# Side-chain preferences of a nanobody against a four-helix bundle protein

The target is a four-helix bundle protein from Gemmatimonadota.

Target sequence: MGDFRKLVAWQEAKRLAVLSRDAISTLPRDEAFALGAQWRRAAYSVSLNIAEGATQSSPRQFRRYLEIAKGSLDELQGVLELAEALGYVSGTRLSELRLARTHCARLVTGLTRRIAALSGNASPRNASSGNR

Starting nanobody, numbered sequentially rather than by an antibody scheme: QVQLVESGGGLVQPGGSLRLSCAASGFNIEDYLMTWVRQAPGKGPEWIADIFQDGGVLRDDSTKGRFTISRDNAKNTLYLQMTSLKPEDTALYYCTATNIVGVTEPDSSEYRGPGTQVTVSS

Here is the predicted structure of the unmutated complex.
């Protein structure tokens, strides 16, 4: 909870968004409002939800946004498989996208677990448990 | 002063077992995402497993039944237990530590050891 720009999960989500933008720009024009739109929405949703969650005052709300980001990462897995099957992405570009998505998913999972540990005590007691 | 040093690699026959260690100094591994990665000659890095701050584990499916990540926080050491080793497991194995909750510089967000060589050959 702090400046979202310092979170490694956000930095990787930003990189995934850039890689996605570049790949989407190579899709056939008739995909702009079909696969391209779904891809763009999912990719941008990851970074935007991490950032929105980080501004929340409660760890529970932060975790809700991280779950949304995780869902978008799961959607991107399907988007990448479909894009490969349709012949739109392959080779080095596809490998980079898959690695970035998987890396971002691992980081979001780690962040979610860290935030859950910080919020393990819902009672009004001081920090008696839930250490980092 | 941060340091990660891997050990326990070596030459082993197919079907054999090894336990790799990654000793950390300058930070507490309990506060980081700890990861095992391997890299075979001429290939890119391949993620094997993570252990999170709370002790939870995430593993790559391809080695899931054969490789087990664990840690000993009192010794500040990460482990990889490898069984049923195959020639395809031949690689440099290294650990990383990632600061999940804060980054002041991109290249200070992750620490990495020099690795230990595992060679599986008959």
């Amino acid at each position: 909870m702090g400046d979202f720009r310092k979170l490694v999960a956000w930095q990787e989500a930003k990189r995934l968004a850039v890689l996605s933008r570049d790949a989407i720009s190579t899709l056939p024009r008739d995909e702009a409002f079909a696969l391209g739109a779904q891809w763009r929405r999912a990719a941008y949703s990851v970074s935007l939800n991490i950032a929105e969650g980080a501004t929340q005052s409660s760890p529970r709300q932060f975790r809700r946004y991280l779950e949304i980001a995780k869902g978008s990462l799961d959607e991107l897995q399907g988007v990448l498989e479909l894009a490969e099957a349709l012949g739109y992405v392959s080779g080095t570009r596809l490998s980079e996208l898959r690695l970035a998505r998987t890396h971002c998913a691992r980081l979001v999972t780690g962040l979610t677990r860290r935030i859950a540990a910080l919020s393990g005590n819902a009672s009004p007691r001081n920090a008696s448990s839930g250490n980092r | 002063q941060v340091q990660l040093v891997e050990s326990g690699g070596g030459l082993v026959q197919p079907g054999g077992s090894l336990r790799l260690s990654c000793a950390a100094s300058g930070f507490n591994i309990e506060d980081y995402l700890m990861t095992w990665v391997r890299q075979a000659p001429g290939k890119g890095p391949e993620w094997i497993a993570d252990i999170f701050q709370d002790g939870g584990v995430l593993r790559d499916d391809s080695t899931k039944g054969r490789f087990t990540i664990s840690r000993d926080n009192a010794k500040n050491t990460l482990y990889l237990q490898m069984t049923s080793l195959k020639p395809e497991d031949t690689a440099l194995y290294y650990c990383t530590a990632t600061n999940i909750v804060g980054v002041t510089e991109p290249d200070s967000s992750e620490y990495r050891g020099p690795g230990t060589q595992v060679t599986v050959s008959s």

Every structure and binding outcome described here is computed, not measured.

## CDR2 and its neighbouring loops

The first step, G56→T/L58→S in CDR2, comes out far behind the starting design in the prediction. Binder L58 originally rests against target R106, while G56 grazes target R113. The variant cannot be placed reliably. Serine may give up useful packing, or threonine may strain a backbone suited to glycine, but the pair does not separate these effects.

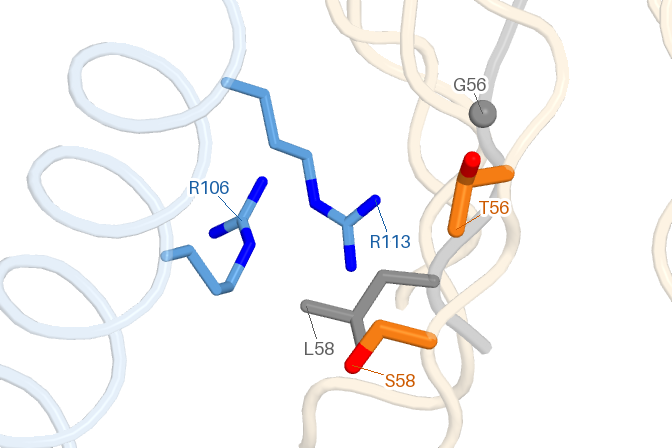
G56→T/L58→S near target R106 and R113, with old side chains in gray, new ones in orange and target residues in blue. Here and below, any dashes link polar atoms that lie close in one sampled model; the text goes by what most predictions agree on, which may be fewer bonds.

With T98→G in CDR3, predicted affinity decreases sharply. The threonine lies against target V8, and without it the model finds no dependable binding mode. Glycine removes that side chain and may also loosen the base of the loop.

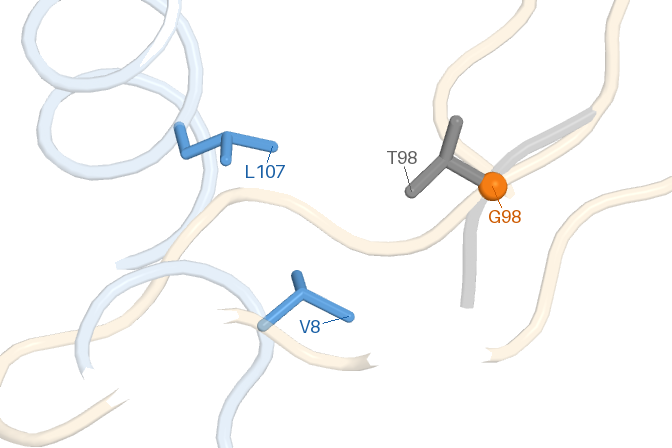
T98→G laid onto the earlier pose, beside target V8 and L107.

The CDR1 substitution D31→W is strongly disfavored by the calculation. The aspartate has no consistent target partner and the variant's placement is uncertain, so the contacts do not explain the loss.

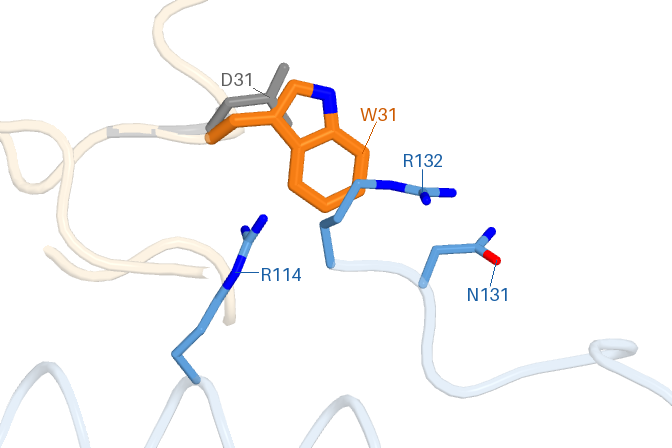
D31→W overlaid on the earlier pose, with target R114, N131 and R132.

D50→Q, in CDR2, is predicted to bind much worse. Binder D50 forms a salt bridge with R106 on a target helix. Glutamine can hydrogen-bond but is neutral, and the lack of a convincing complex suggests that the charge matters. The starting design remains the incumbent, the best design so far.

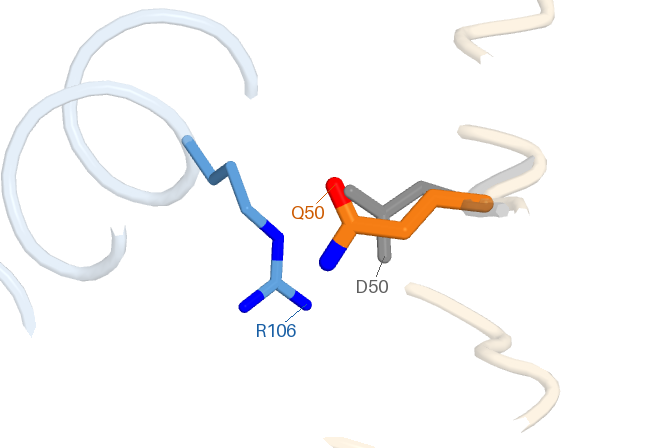
D50→Q superimposed on the earlier pose, next to target R106.

## The helical face around target G110

I100→V in CDR3 comes out far ahead in the prediction and becomes the incumbent. Isoleucine contacts target L107 and L111; with valine, the nanobody shifts and this position meets target G110, L111 and R114. Glycine leaves the helix backbone exposed, and a hydrophobic side chain one carbon smaller plausibly lets the loop settle closer to it.

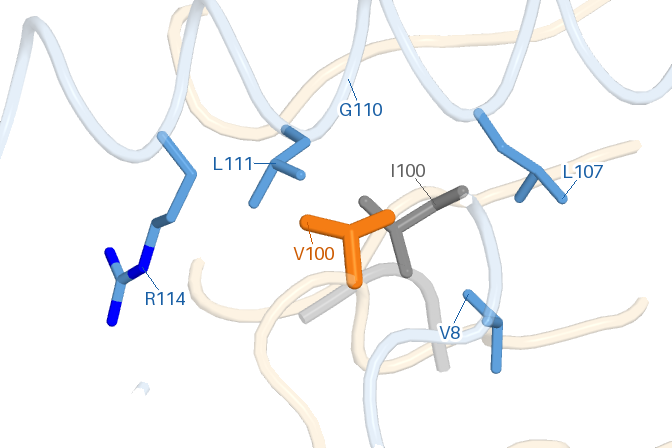
I100→V among target V8, L107, G110, L111 and R114.

The step T35→W/F52→D/V100→W alters all three CDRs and is far less likely to bind, by the model. In the incumbent, T35 brushes target R106, F52 covers target T109, G110 and R113, and V100 fits against the same helix. No reliable arrangement emerges for the variant. Crowding by the tryptophans and loss of the phenyl ring are both possible causes.

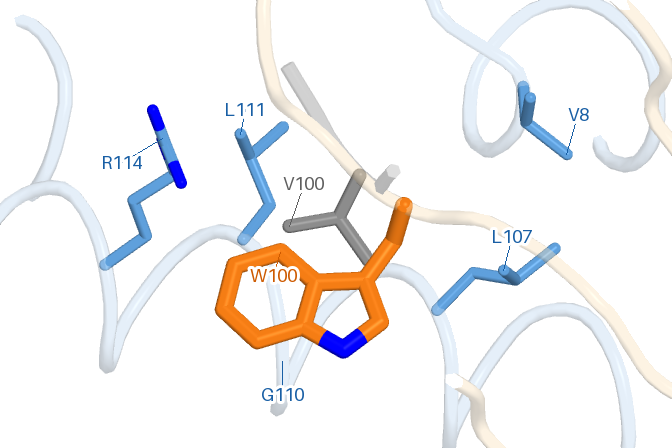
V100→W with target V8, L107, G110, L111 and R114.

Predicted affinity also decreases steeply with D50→R/F52→Y in CDR2. Arginine puts a positive charge where the binder's aspartate paired with target R106, and tyrosine adds a hydroxyl to the ring lying over target G110. The resulting geometry is uncertain. Charge repulsion would agree with the D50→Q result, although the tyrosine may contribute.

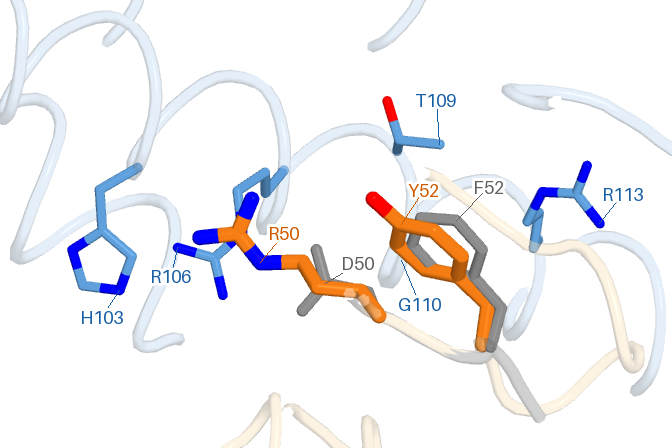
D50→R/F52→Y laid onto the earlier pose, with target H103, R106, T109, G110 and R113.

The calculation heavily disfavors T98→H. In this incumbent the threonine only skims target V8 and L107, yet histidine leaves the complex unresolved. Since glycine also fares badly, the position may need a compact side chain that supports CDR3 without crowding it.

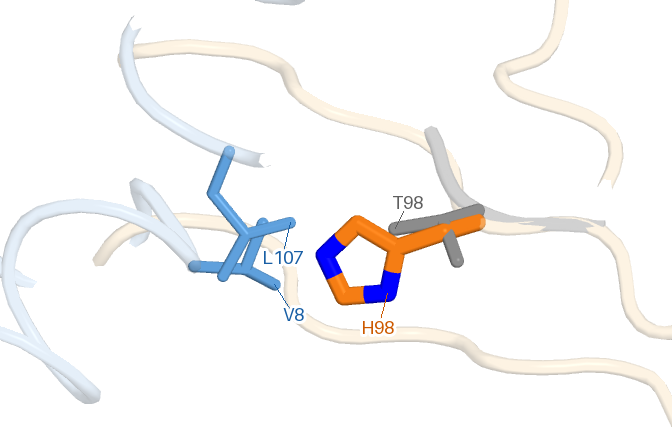
T98→H overlaid on the earlier pose, near target V8 and L107.

## Around target R114

E30→S/Q53→E/G102→Q, with a substitution in each CDR, is predicted to bind better and is carried forward. Binder Q53 only lightly touches target G110 and R114, whereas E53 forms a salt bridge with R114. Position 30 still has no steady partner, and position 102 remains at the fringe of target K6. Elsewhere, binder T98, V103 and S109 gain packing against target V8, while D54 loses its packing on target R113 but keeps their salt bridge. The new charge pair is the likeliest source of the gain, though this step does not isolate it.

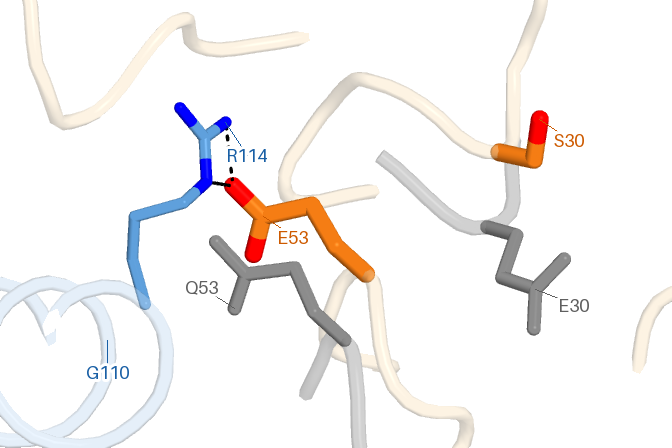
E30→S/Q53→E, shown with target G110 and R114.

D54→Q/V100→M falls far behind the new incumbent in the prediction. It removes the CDR2 charge that pairs with target R113 and lengthens the CDR3 side chain seated on target G110, L111 and R114. Either change could explain why the model no longer docks the nanobody with confidence.

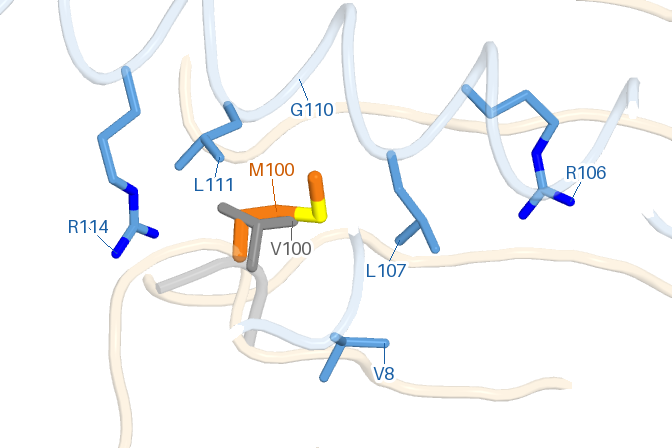
V100→M amid target V8, R106, L107, G110, L111 and R114.

With T98→E/V100→I/V101→F, all in CDR3, predicted affinity decreases. Position 98 trades packing on target V8 for a hydrogen bond to target H103. Isoleucine keeps target G110 and reaches L107 but gives up L111 and R114, while phenylalanine adds target L111 to the R114 contact made by V101. Binder S109 also leaves target V8. The return to isoleucine is a reasonable suspect, given the earlier single substitution there.

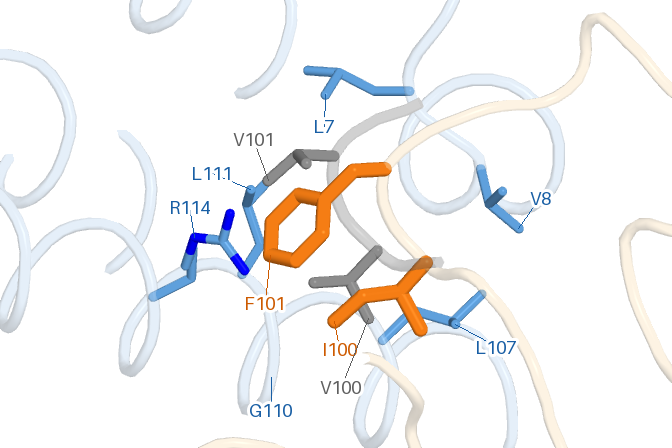
V100→I/V101→F against target L7, V8, L107, G110, L111 and R114.

## CDR2 and the target's arginines

L58→F is disfavored by the calculation. In the incumbent, the leucine leans on R132, the target's last residue. Phenylalanine lies against target R106 instead, and binder framework residue W47 gains contact with target H103. This new packing apparently does not repay the cost of accommodating the ring.

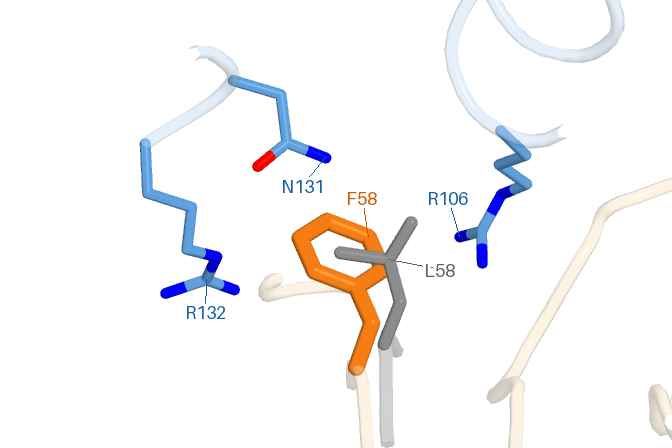
L58→F near target R106, N131 and R132.

L58→Y is likewise predicted to bind worse than the incumbent. Tyrosine also exchanges target R132 for R106, and binder W47 gains packing on target L99 and H103 and a backbone hydrogen bond to R106. Meanwhile, binder V103 and S109 lose their packing on target V8. Both aromatic substitutions may draw the interface toward the framework in a less favorable fit.

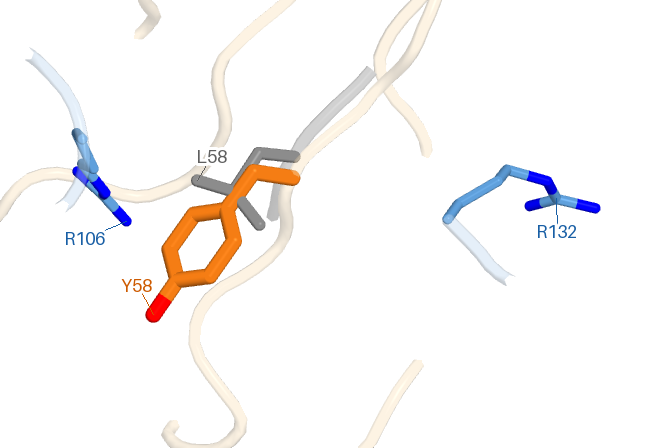
L58→Y beside target R106 and R132.

By the model, E53→Y makes the nanobody much less likely to bind. Tyrosine rests on target R114 and A117 but cannot replace glutamate's salt bridge, and binder V103 and S109 again come away from target V8. This single substitution supports the inference that charge serves position 53 better than added surface.

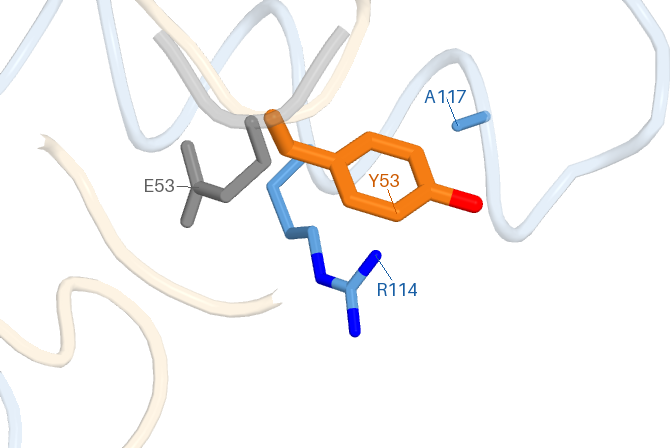
E53→Y with target R114 and A117.

D54→A/V57→N brings a large decrease in predicted affinity. Alanine removes the salt bridge to target R113, whereas binder V57 has no lasting target contact to lose. The variant has no trustworthy placement. Both steps that replace D54 fare very poorly, which points to its charge, although neither changes it alone.

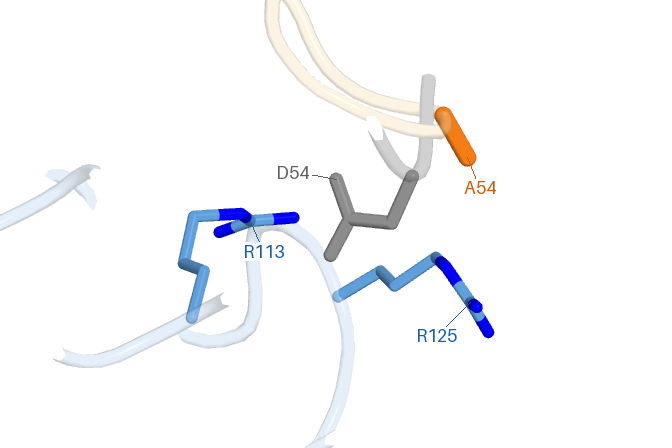
D54→A superimposed on the earlier pose, with target R113 and R125.

## CDR3, the hydrophobic patch and the target's N-terminus

L33→M/V101→Y comes out ahead in the prediction and becomes the incumbent. In CDR1, leucine scarcely reaches target L107, while the longer methionine lies against R106 and L107. In CDR3, tyrosine keeps valine's contact with target R114 and spreads over L111, I115 and L118, a hydrophobic patch suited to a broad ring. Binder T98 and S109 lose their packing on target V8. Wider coverage of the helix seems to outweigh that loss, and either substitution may be responsible.

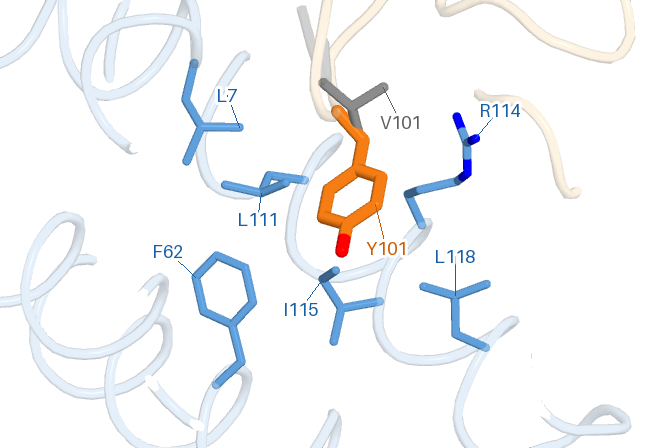
V101→Y among target L7, F62, L111, R114, I115 and L118.

The CDR3 step T98→I/V100→W/V103→Q is predicted to bind worse. Isoleucine, like threonine, only grazes target V8 and L107. Tryptophan retains valine's partners and adds target L107 and a backbone-to-backbone hydrogen bond with target V8, while glutamine loses the contact of V103 with target K6. The nanobody shifts: binder Q102 makes a main-chain hydrogen bond with target K6, and Y101 leaves target R114 and I115 for K6 and L7. The loop appears to gain the target's N-terminal segment at the expense of its fit on the main helix.

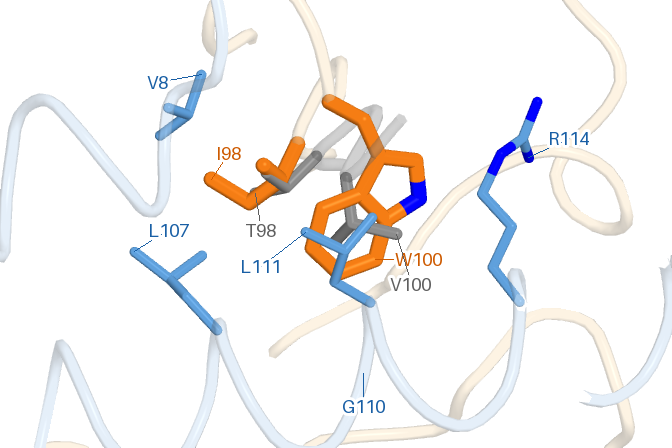
T98→I/V100→W with target V8, L107, G110, L111 and R114.

Y101→W/V103→W leaves predicted affinity essentially unchanged, so the incumbent stays. Binder W101 keeps the tyrosine's partners and adds target M1 and F62. Position 103 exchanges target K6 for M1, G2, D3, L7, A54 and F62, while binder V100 loses its packing on target L111. Much of the added contact involves the target's possibly mobile N-terminus, which may be why it brings no net benefit.

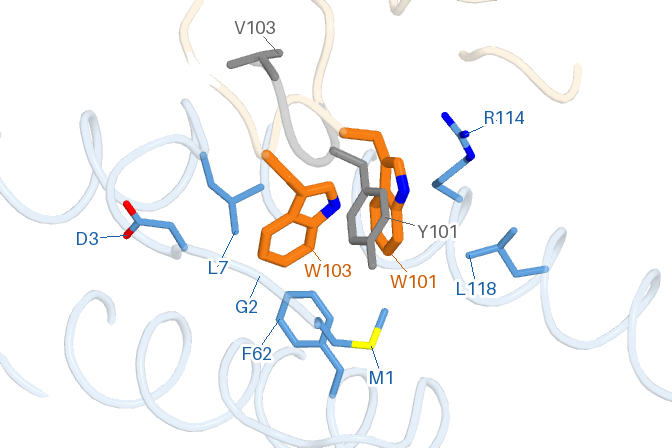
Y101→W/V103→W near target M1, G2, D3, L7, F62, R114 and L118.

## The interface as a whole

The best design overall carries E30→S/L33→M/Q53→E/I100→V/V101→Y/G102→Q. It is predicted to bind far better than the start, and its interface is modelled with confidence.

Final sequence: QVQLVESGGGLVQPGGSLRLSCAASGFNISDYMMTWVRQAPGKGPEWIADIFEDGGVLRDDSTKGRFTISRDNAKNTLYLQMTSLKPEDTALYYCTATNVYQVTEPDSSEYRGPGTQVTVSS

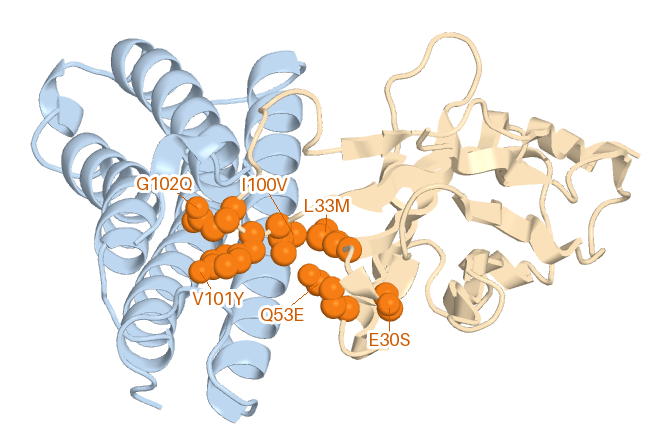
The final complex, with the target in pale blue, the binder in pale orange and side chains that differ from the start as orange spheres.

The predictions favor a binder that follows the target helix from R106 to L118 and meets its arginines with acidic side chains: binder D50 for R106, D54 for R113 and E53 for R114. Nonpolar packing surrounds these pairs. Binder F52 and a compact V100 lie over target G110, and an aromatic residue at 101 covers target L111, I115 and L118. Binder M33, W47 and L58 gather around target R106, while V103 touches target K6.

The calculations disfavor removing or reversing those negative charges, placing phenylalanine or tyrosine at binder position 58, introducing tryptophan at 31, and replacing T98 with glycine or histidine. Every step that enlarges V100 also falls behind, though only the comparison with isoleucine is isolated. On this target, matched charge and close fit appear to count for more than additional contact.